The nanobody in this study covers a patch of helices and loops on dihydrofolate reductase from Betaproteobacteria, where greasy side chains lie among polar and charged ones. Every structure and outcome here is computed, not measured.

Target: MSENNVIGIDNSLPWHLSGDLKRFKAITTGHQIVMGRKTYESIGKPLPNRVNFVLTRNSDLKIDGVHVISSLNDISDSDKKTFIIGGGEIYSQLIDSCDELLVTKIHREIHGDAFFPMIDASVWSLVDQSEKLNENDIEFSYLTYRKI

Starting nanobody: QVQLQESGGGLVQAGGSLRLSCAASGRTSSIYATGWFRQAPGKEREFVATIGSSGGNIYYTDSVKGRFTISRDNAKNTVYLQMNSLKPDDTAVYYCAALGSALFAGDDDEYYAYWGQGTQVTVSS

Structure prediction before any mutation:
């Protein structure tokens, strides 16, 4: 059975923590990823070893190596997980359709543009939290949320 | 839509210096960061250094800190890697690479969308 999951890469830092990027790759490899058109254009290529979906209202758009869709309902492979990888507009549109949120929490104040939507505690329950990790003097944890 | 061309490789004695250049052409406004990876014979390609398109956000792998300096000339759309105090272990093919997005800015080469052809650096003992 397929699951719709959000995996948030926290872009509040100008350089990803190496461990966080490795975790993202490990979790999403072999599965389906969904992103907005602007996010795809900024990446510049499909991510390898994953089925790449771009969500857009433009039904005429074609991209080599990418499945262009207008709705999550257009994804039919029930044997694979689906990960919503962003950006922020796509997170906001799709978070209510997801079963789990996989979040990297940076344990300090971060100044940046809109990254991950605010998590509504009346809707989402924290069901797992990693130990505190440290890389380059930045403390962080991996959190898993599930709908109540 | 972005092309990268390295130059400046060659043969140098240990303790010597080389300066690599990476000229970008095409849609250079789409570049978030430009950097260098290297691959020695029989080894995996490894991150060396990166610089953001604004000239900030500079990062180095530990083995080159203090010896290598990355810089850019915005007027020429060119990134430089000044390599000083070269060691035989620095021998590798050096690749210029560019990221289009902060989303995956890091030391994993699979997320870099644009690559040069590589330039050989050989450091003799």
């Amino acid at each position: 059975m397929s699951e719709n999951n959000v995996i948030g890469i926290d872009n509040s830092l100008p350089w990803h923590l190496s461990g966080d990027l490795k975790r993202f790759k490990a979790i999403t490899t072999g599965h389906q990823i969904v992103m907005g058109r602007k996010t795809y254009e900024s990446i510049g290529k499909p991510l390898p070893n994953r089925v790449n979906f771009v969500l857009t209202r433009n039904s005429d758009l074609k991209i080599d190596g990418v499945h262009v869709i207008s709705s999550l309902n257009d994804i039919s492979d029930s044997d694979k997980k689906t990960f919503i990888i962003g950006g922020g507009e796509i997170y906001s549109q799709l978070i209510d359709s997801c079963d789990e949120l996989l979040v990297t929490k940076i344990h300090r104040e971060i100044h940046g543009d809109a990254f991950f939507p605010m998590i509504d505690a009346s809707v989402w329950s924290l069901v797992d939290q990693s130990e505190k990790l440290n890389e380059n003097d930045i403390e962080f944890s991996y959190l898993t949320y599930r709908k109540i | 839509q972005v092309q990268l061309q390295e130059s400046g490789g060659g043969l140098v004695q240990a303790g010597g210096s080389l300066r690599l250049s990476c000229a970008a052409s095409g849609r250079t406004s789409s570049i978030y960061a430009t950097g260098w990876f290297r691959q020695a014979p029989g080894k995996e390609r490894e991150f060396v250094a990166t610089i953001g398109s604004s000239g900030g956000n500079i990062y180095y792998t530990d083995s080159v800190k203090g010896r290598f300096t990355i810089s850019r000339d915005n007027a020429k759309n060119t990134v430089y890697l000044q390599m000083n105090s070269l060691k035989p272990d620095d021998t590798a093919v050096y690749y210029c690479a560019a990221l289009g997005s902060a989303l995956f800015a890091g030391d994993d080469d699979e997320y870099y969308a644009y690559w040069g052809q590589g330039t050989q650096v050989t450091v003799s003992s």

Numbering runs sequentially along each chain, without an antibody scheme. Swaps are always in the binder, and the residues they contact are the target's. Each mutant is built on and compared with the running best, initially the starting nanobody.

What does L103F+A105G+D107W do in CDR3? L103 touches I9 and A105 touches W15, both backbones hydrogen-bond to H16, and D107 hydrogen-bonds to S18.

Prediction: The mutant is very harmful, leaving no reliable binding pose. The three swaps' effects cannot be separated.

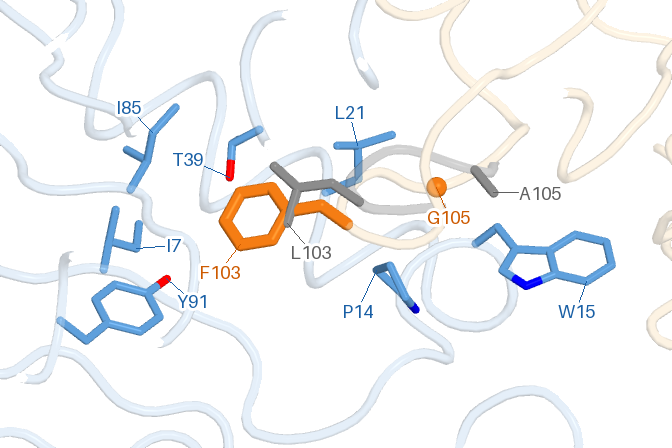
L103F and A105G near P14, W15 and L21, with old side chains gray, new ones orange and target residues blue. These views use one predicted model apiece and draw its polar contacts as dashes; the description keeps to bonds found in a majority of the models.

How about L103F+F104L+Y111R? Beside L103, CDR3's F104 contacts I9, F24, I43 and L47, while Y111 contacts L21, F24 and L47.

Prediction: This is also very harmful, and the placement becomes uncertain. Shrinking one ring and replacing another with a charge probably suits this greasy surface poorly.

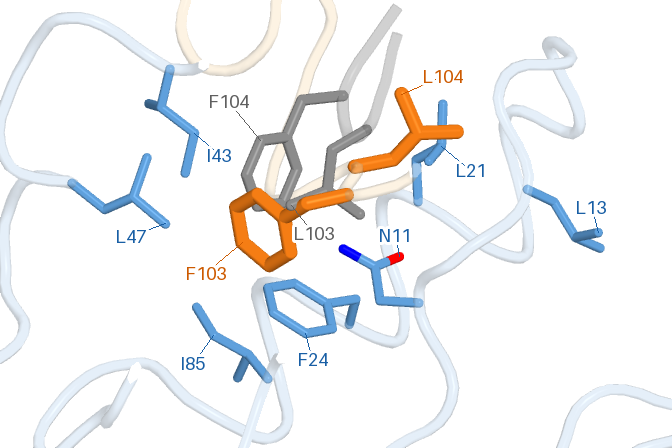
L103F and F104L near L21, F24 and I43.

Next, A105M+E110W? A105 rests on W15. In CDR3, E110 forms salt bridges with K25 and R50, touches P48 and hydrogen-bonds to K45 through its backbone.

Prediction: The pair is strongly harmful, with no dependable pose. Tryptophan cannot make salt bridges, though the larger methionine may contribute too.

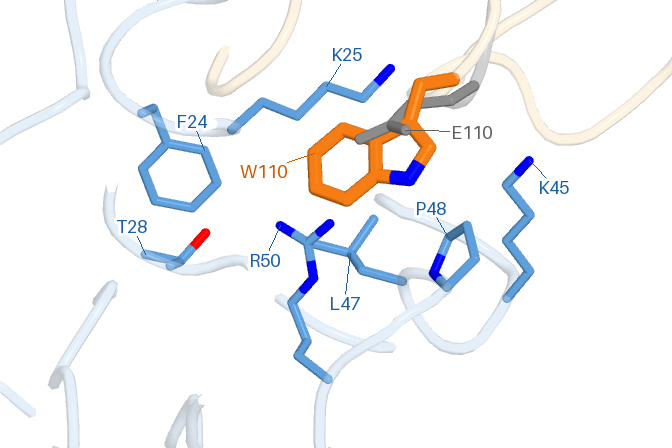
E110W near K25, P48 and R50.

What about N57K, at a CDR2 asparagine lying against P14?

Prediction: It is harmful in this setting. The complex cannot be placed with confidence, so contacts offer no explanation.

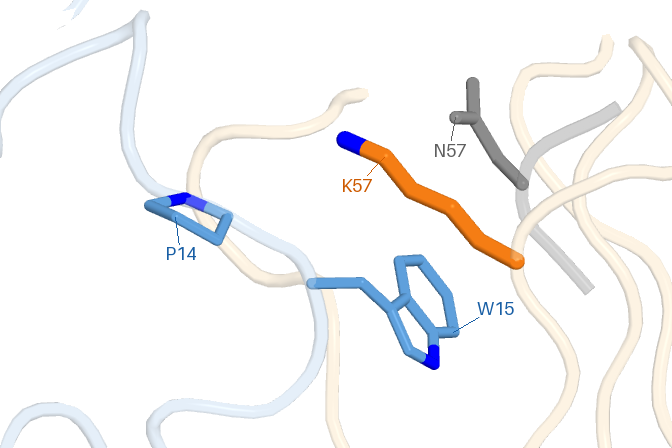
N57K beside P14 and W15.

How does G52I+S101N+L103F fare? G52 in CDR2 has no consistent contact, S101 in CDR3 hydrogen-bonds to S42 through backbone and side chain, and L103 touches I9.

Prediction: It is helpful and becomes the running best. I52 grazes P14, N101 keeps the S42 bonds and reaches I43, and F103 spans I9, L21 and F24. Wider nonpolar contact plausibly outweighs lost hydrogen bonds to H16 and S18, though no single swap can be credited here.

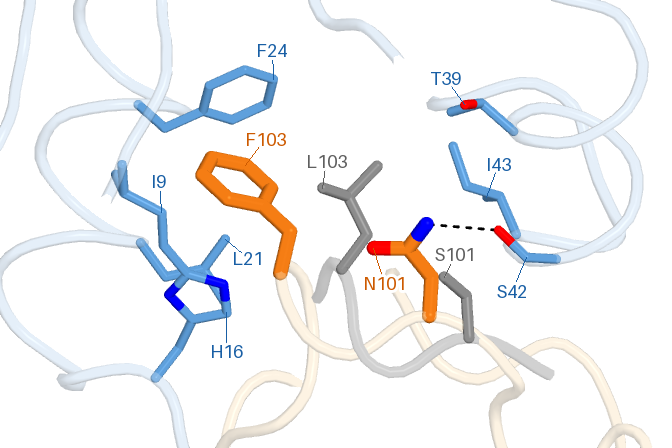
L103F and S101N near I9, L21, F24 and S42.

What follows from N101Y+F104S? N101 holds S42 and I43, and F104 now lies against L21, F24, I43 and L47.

Prediction: The change is very harmful, giving no trustworthy pose. Serine presumably cannot fill the ring's space, and tyrosine may crowd S42.

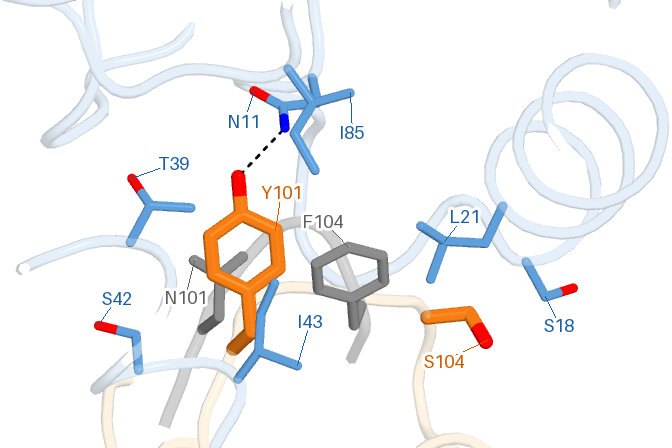
N101Y and F104S near L21, S42 and I43.

Does Y112N matter, when this CDR3 tyrosine only brushes K45?

Prediction: It is severely harmful, and the pose becomes unreliable. So faint a contact does not explain this; perhaps the ring supports the loop's shape.

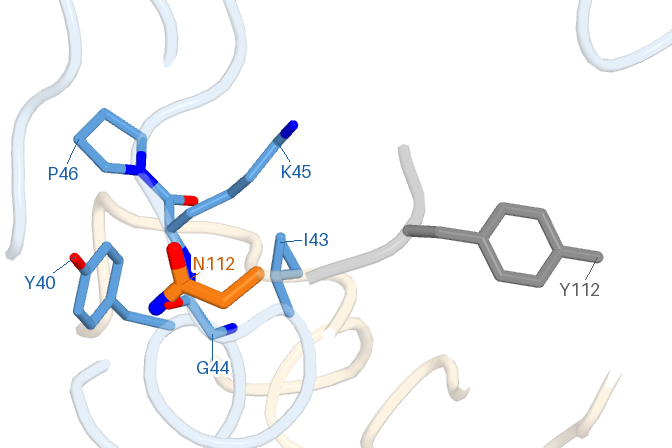
Y112N, laid onto the earlier design's pose, near G44 and K45.

What of F103Y+G106A? F103 contacts I9, L21 and F24, while CDR3's G106 skims W15.

Prediction: Together they are very harmful, with no settled placement. The hydroxyl may fit poorly, or the loop may need glycine's flexibility.

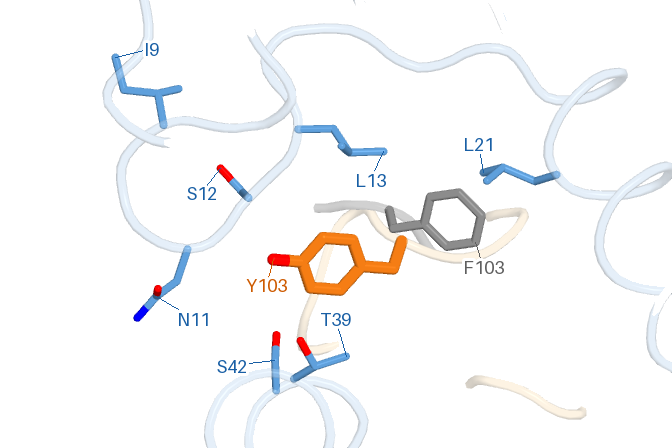
F103Y near I9, L13 and L21.

And N101S+A102S? N101 bonds to S42 and touches I43, and its neighbor A102 lightly meets H16.

Prediction: This mutant is harmful. S101 retains only faint contact with S42, S102 grazes L13 and H16, and A113 leaves G44 and K45. That edge of the interface seems to loosen, although serine bonded to S42 in the starting design.

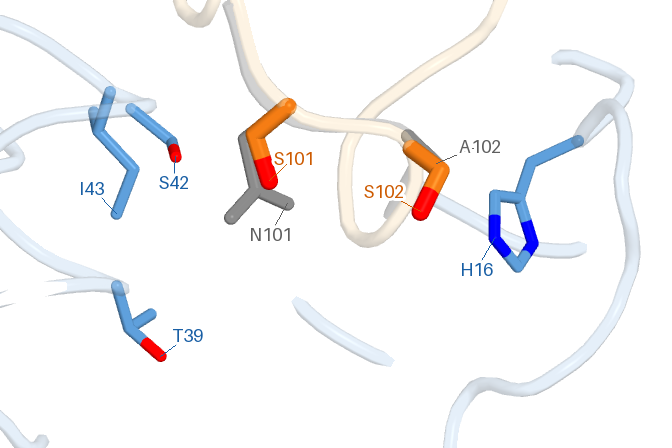
N101S and A102S near H16, S42 and I43.

Where does Y59K+Y111F lead? Y59 in CDR2 lies on W15, while Y111 touches L21 and L47 and hydrogen-bonds to R50.

Prediction: The pair is helpful and is carried forward. K59 has no lasting contact, and F111 gives up the R50 bond but keeps both leucines and adds K25. A plain ring may suit the leucines and lysine's hydrocarbon stem, but either swap could be responsible.

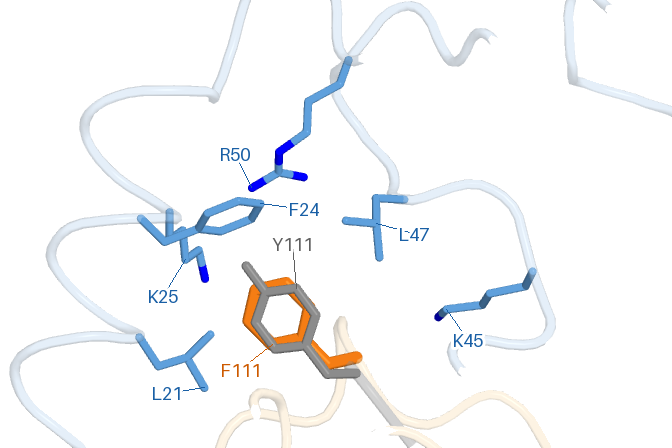
Y111F near L21, K25, L47 and R50.

What does F104S do alone, replacing the ring among L21, F24, I43 and L47?

Prediction: It is very harmful. The binder shifts, S104 hydrogen-bonds to the L17 backbone, and N101 loses a bond to S42. One polar contact apparently cannot replace a hydrophobic anchor.

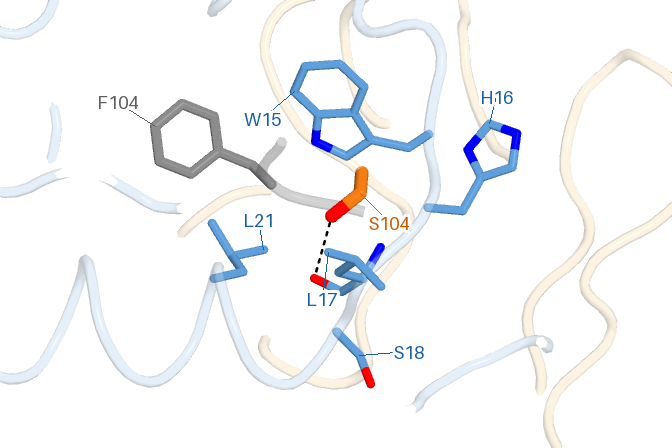
F104S near L17 and L21, with the old binder laid onto the new pose.

How does Y32L+F103Y compare? Y32 in CDR1 touches S12, and F103 now contacts L13, D20, L21 and F24.

Prediction: The outcome is harmful. L32 loses steady contact, while Y103 stays on L21 and F24 and adds hydrogen bonds to D20 and, through its backbone, H16. These may not repay burying a hydroxyl, or losing Y32 may be the cost.

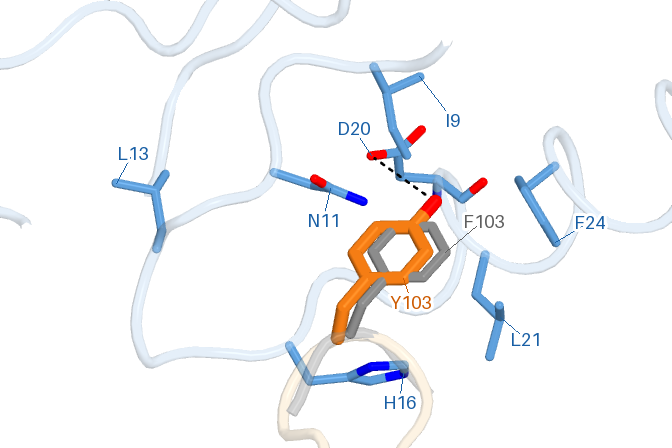
F103Y near H16, D20, L21 and F24.

What happens with N57R, now that N57 lies against H16?

Prediction: The swap is harmless but brings no gain, so it is not kept. Arginine touches H16 too, adding no new interaction.

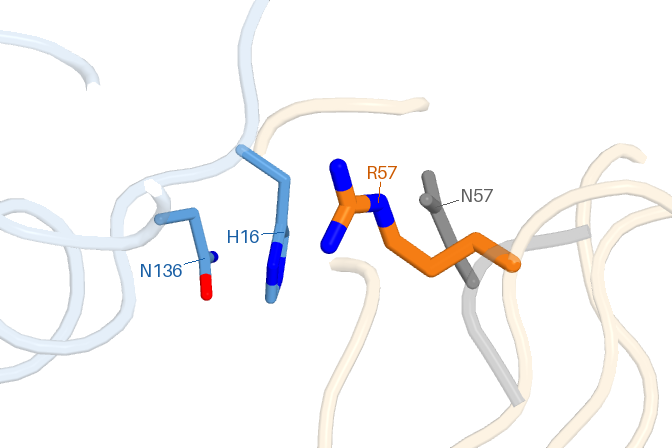
N57R near H16 and N136.

What about G100D+F104Y+A113N in CDR3? G100 shares a backbone hydrogen bond with S42, F104 occupies its hydrophobic site, and A113 meets G44 and K45.

Prediction: The trio is highly harmful, and no credible pose emerges. Each adds bulk and polarity at a close contact, so any could be at fault.

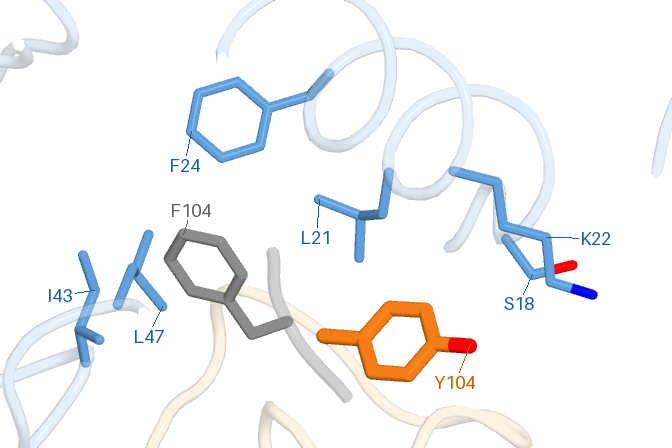
F104Y near L21, F24, I43 and L47.

What if F103L restores leucine where the ring contacts L13, D20, L21 and F24?

Prediction: Reverting is harmful. Leucine touches N11 and S12 instead, and F111 loses K25. This isolated swap supports phenylalanine here, probably for its reach toward L21 and F24.

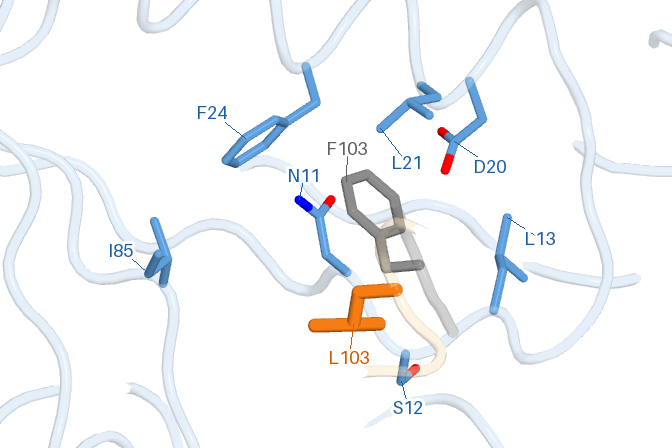
F103L near N11, S12, L21 and F24.

How does N57K fare on this running best, where N57 touches H16?

Prediction: Here it is helpful, and it is kept. K57 lies along W15 and H16 and hydrogen-bonds to H16, while the binder's T50 and K59 also gain W15. That bond may distinguish lysine from arginine. Since the same swap hurt the starting design, its value appears to depend on the intervening changes.

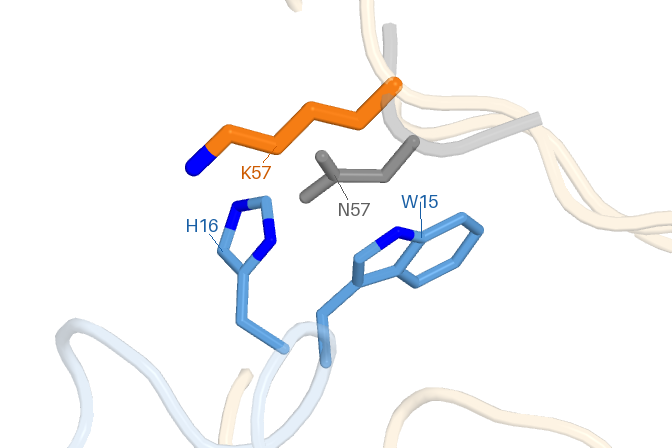
N57K beside W15 and H16.

What comes of F104Q+D108L? F104 contacts I9, L21, F24, I43 and L47, and CDR3's D108 forms a salt bridge with K25.

Prediction: The mutant is very harmful, and the binder moves. Q104 only grazes H16 and L21, while L108 meets L21 and K22. Losing both the hydrophobic anchor and a charge pair is the likely reason.

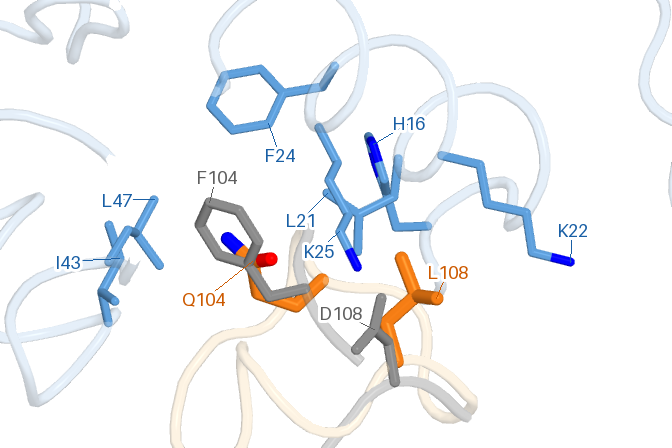
F104Q and D108L near L21, K22, F24 and K25.

The best design overall carries G52I+N57K+Y59K+S101N+L103F+Y111F. It is predicted to bind far better than the start, with moderate confidence in its interface.

Final nanobody: QVQLQESGGGLVQAGGSLRLSCAASGRTSSIYATGWFRQAPGKEREFVATIISSGGKIKYTDSVKGRFTISRDNAKNTVYLQMNSLKPDDTAVYYCAALGNAFFAGDDDEFYAYWGQGTQVTVSS

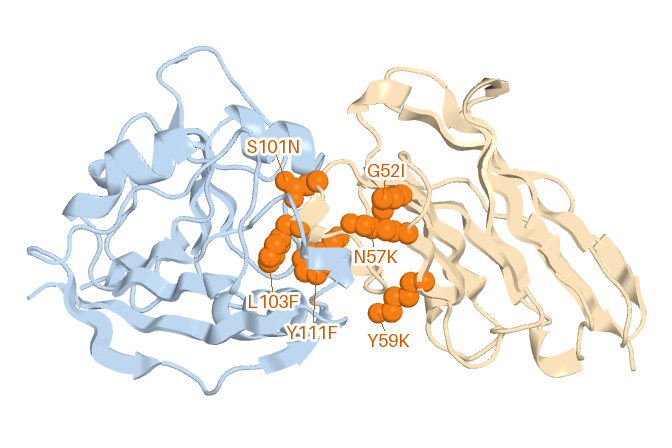
The final complex, with the target pale blue, the binder pale orange and side chains differing from the start as orange spheres.

What does this target want from a binder? The predictions favor phenylalanines at binder positions 103, 104 and 111, covering the target's I9, L21, F24, I43 and L47. Single swaps support the first two, and every mutant replacing F104 fares much worse.

Around that core, they favor the binder's N101 bonding to the target's S42, and acidic D108 and E110 facing the target's K25, with E110 also reaching R50, though these were only changed alongside other swaps. In CDR2, lysine at 57 suits the target's W15 and H16 once the other retained swaps are present.

They argue against small or polar side chains at 104, leucine at 103 and asparagine in place of Y112. Less certainly, they discourage tyrosine at 103, removing the acids, and enlarging G100, A105, G106 or A113.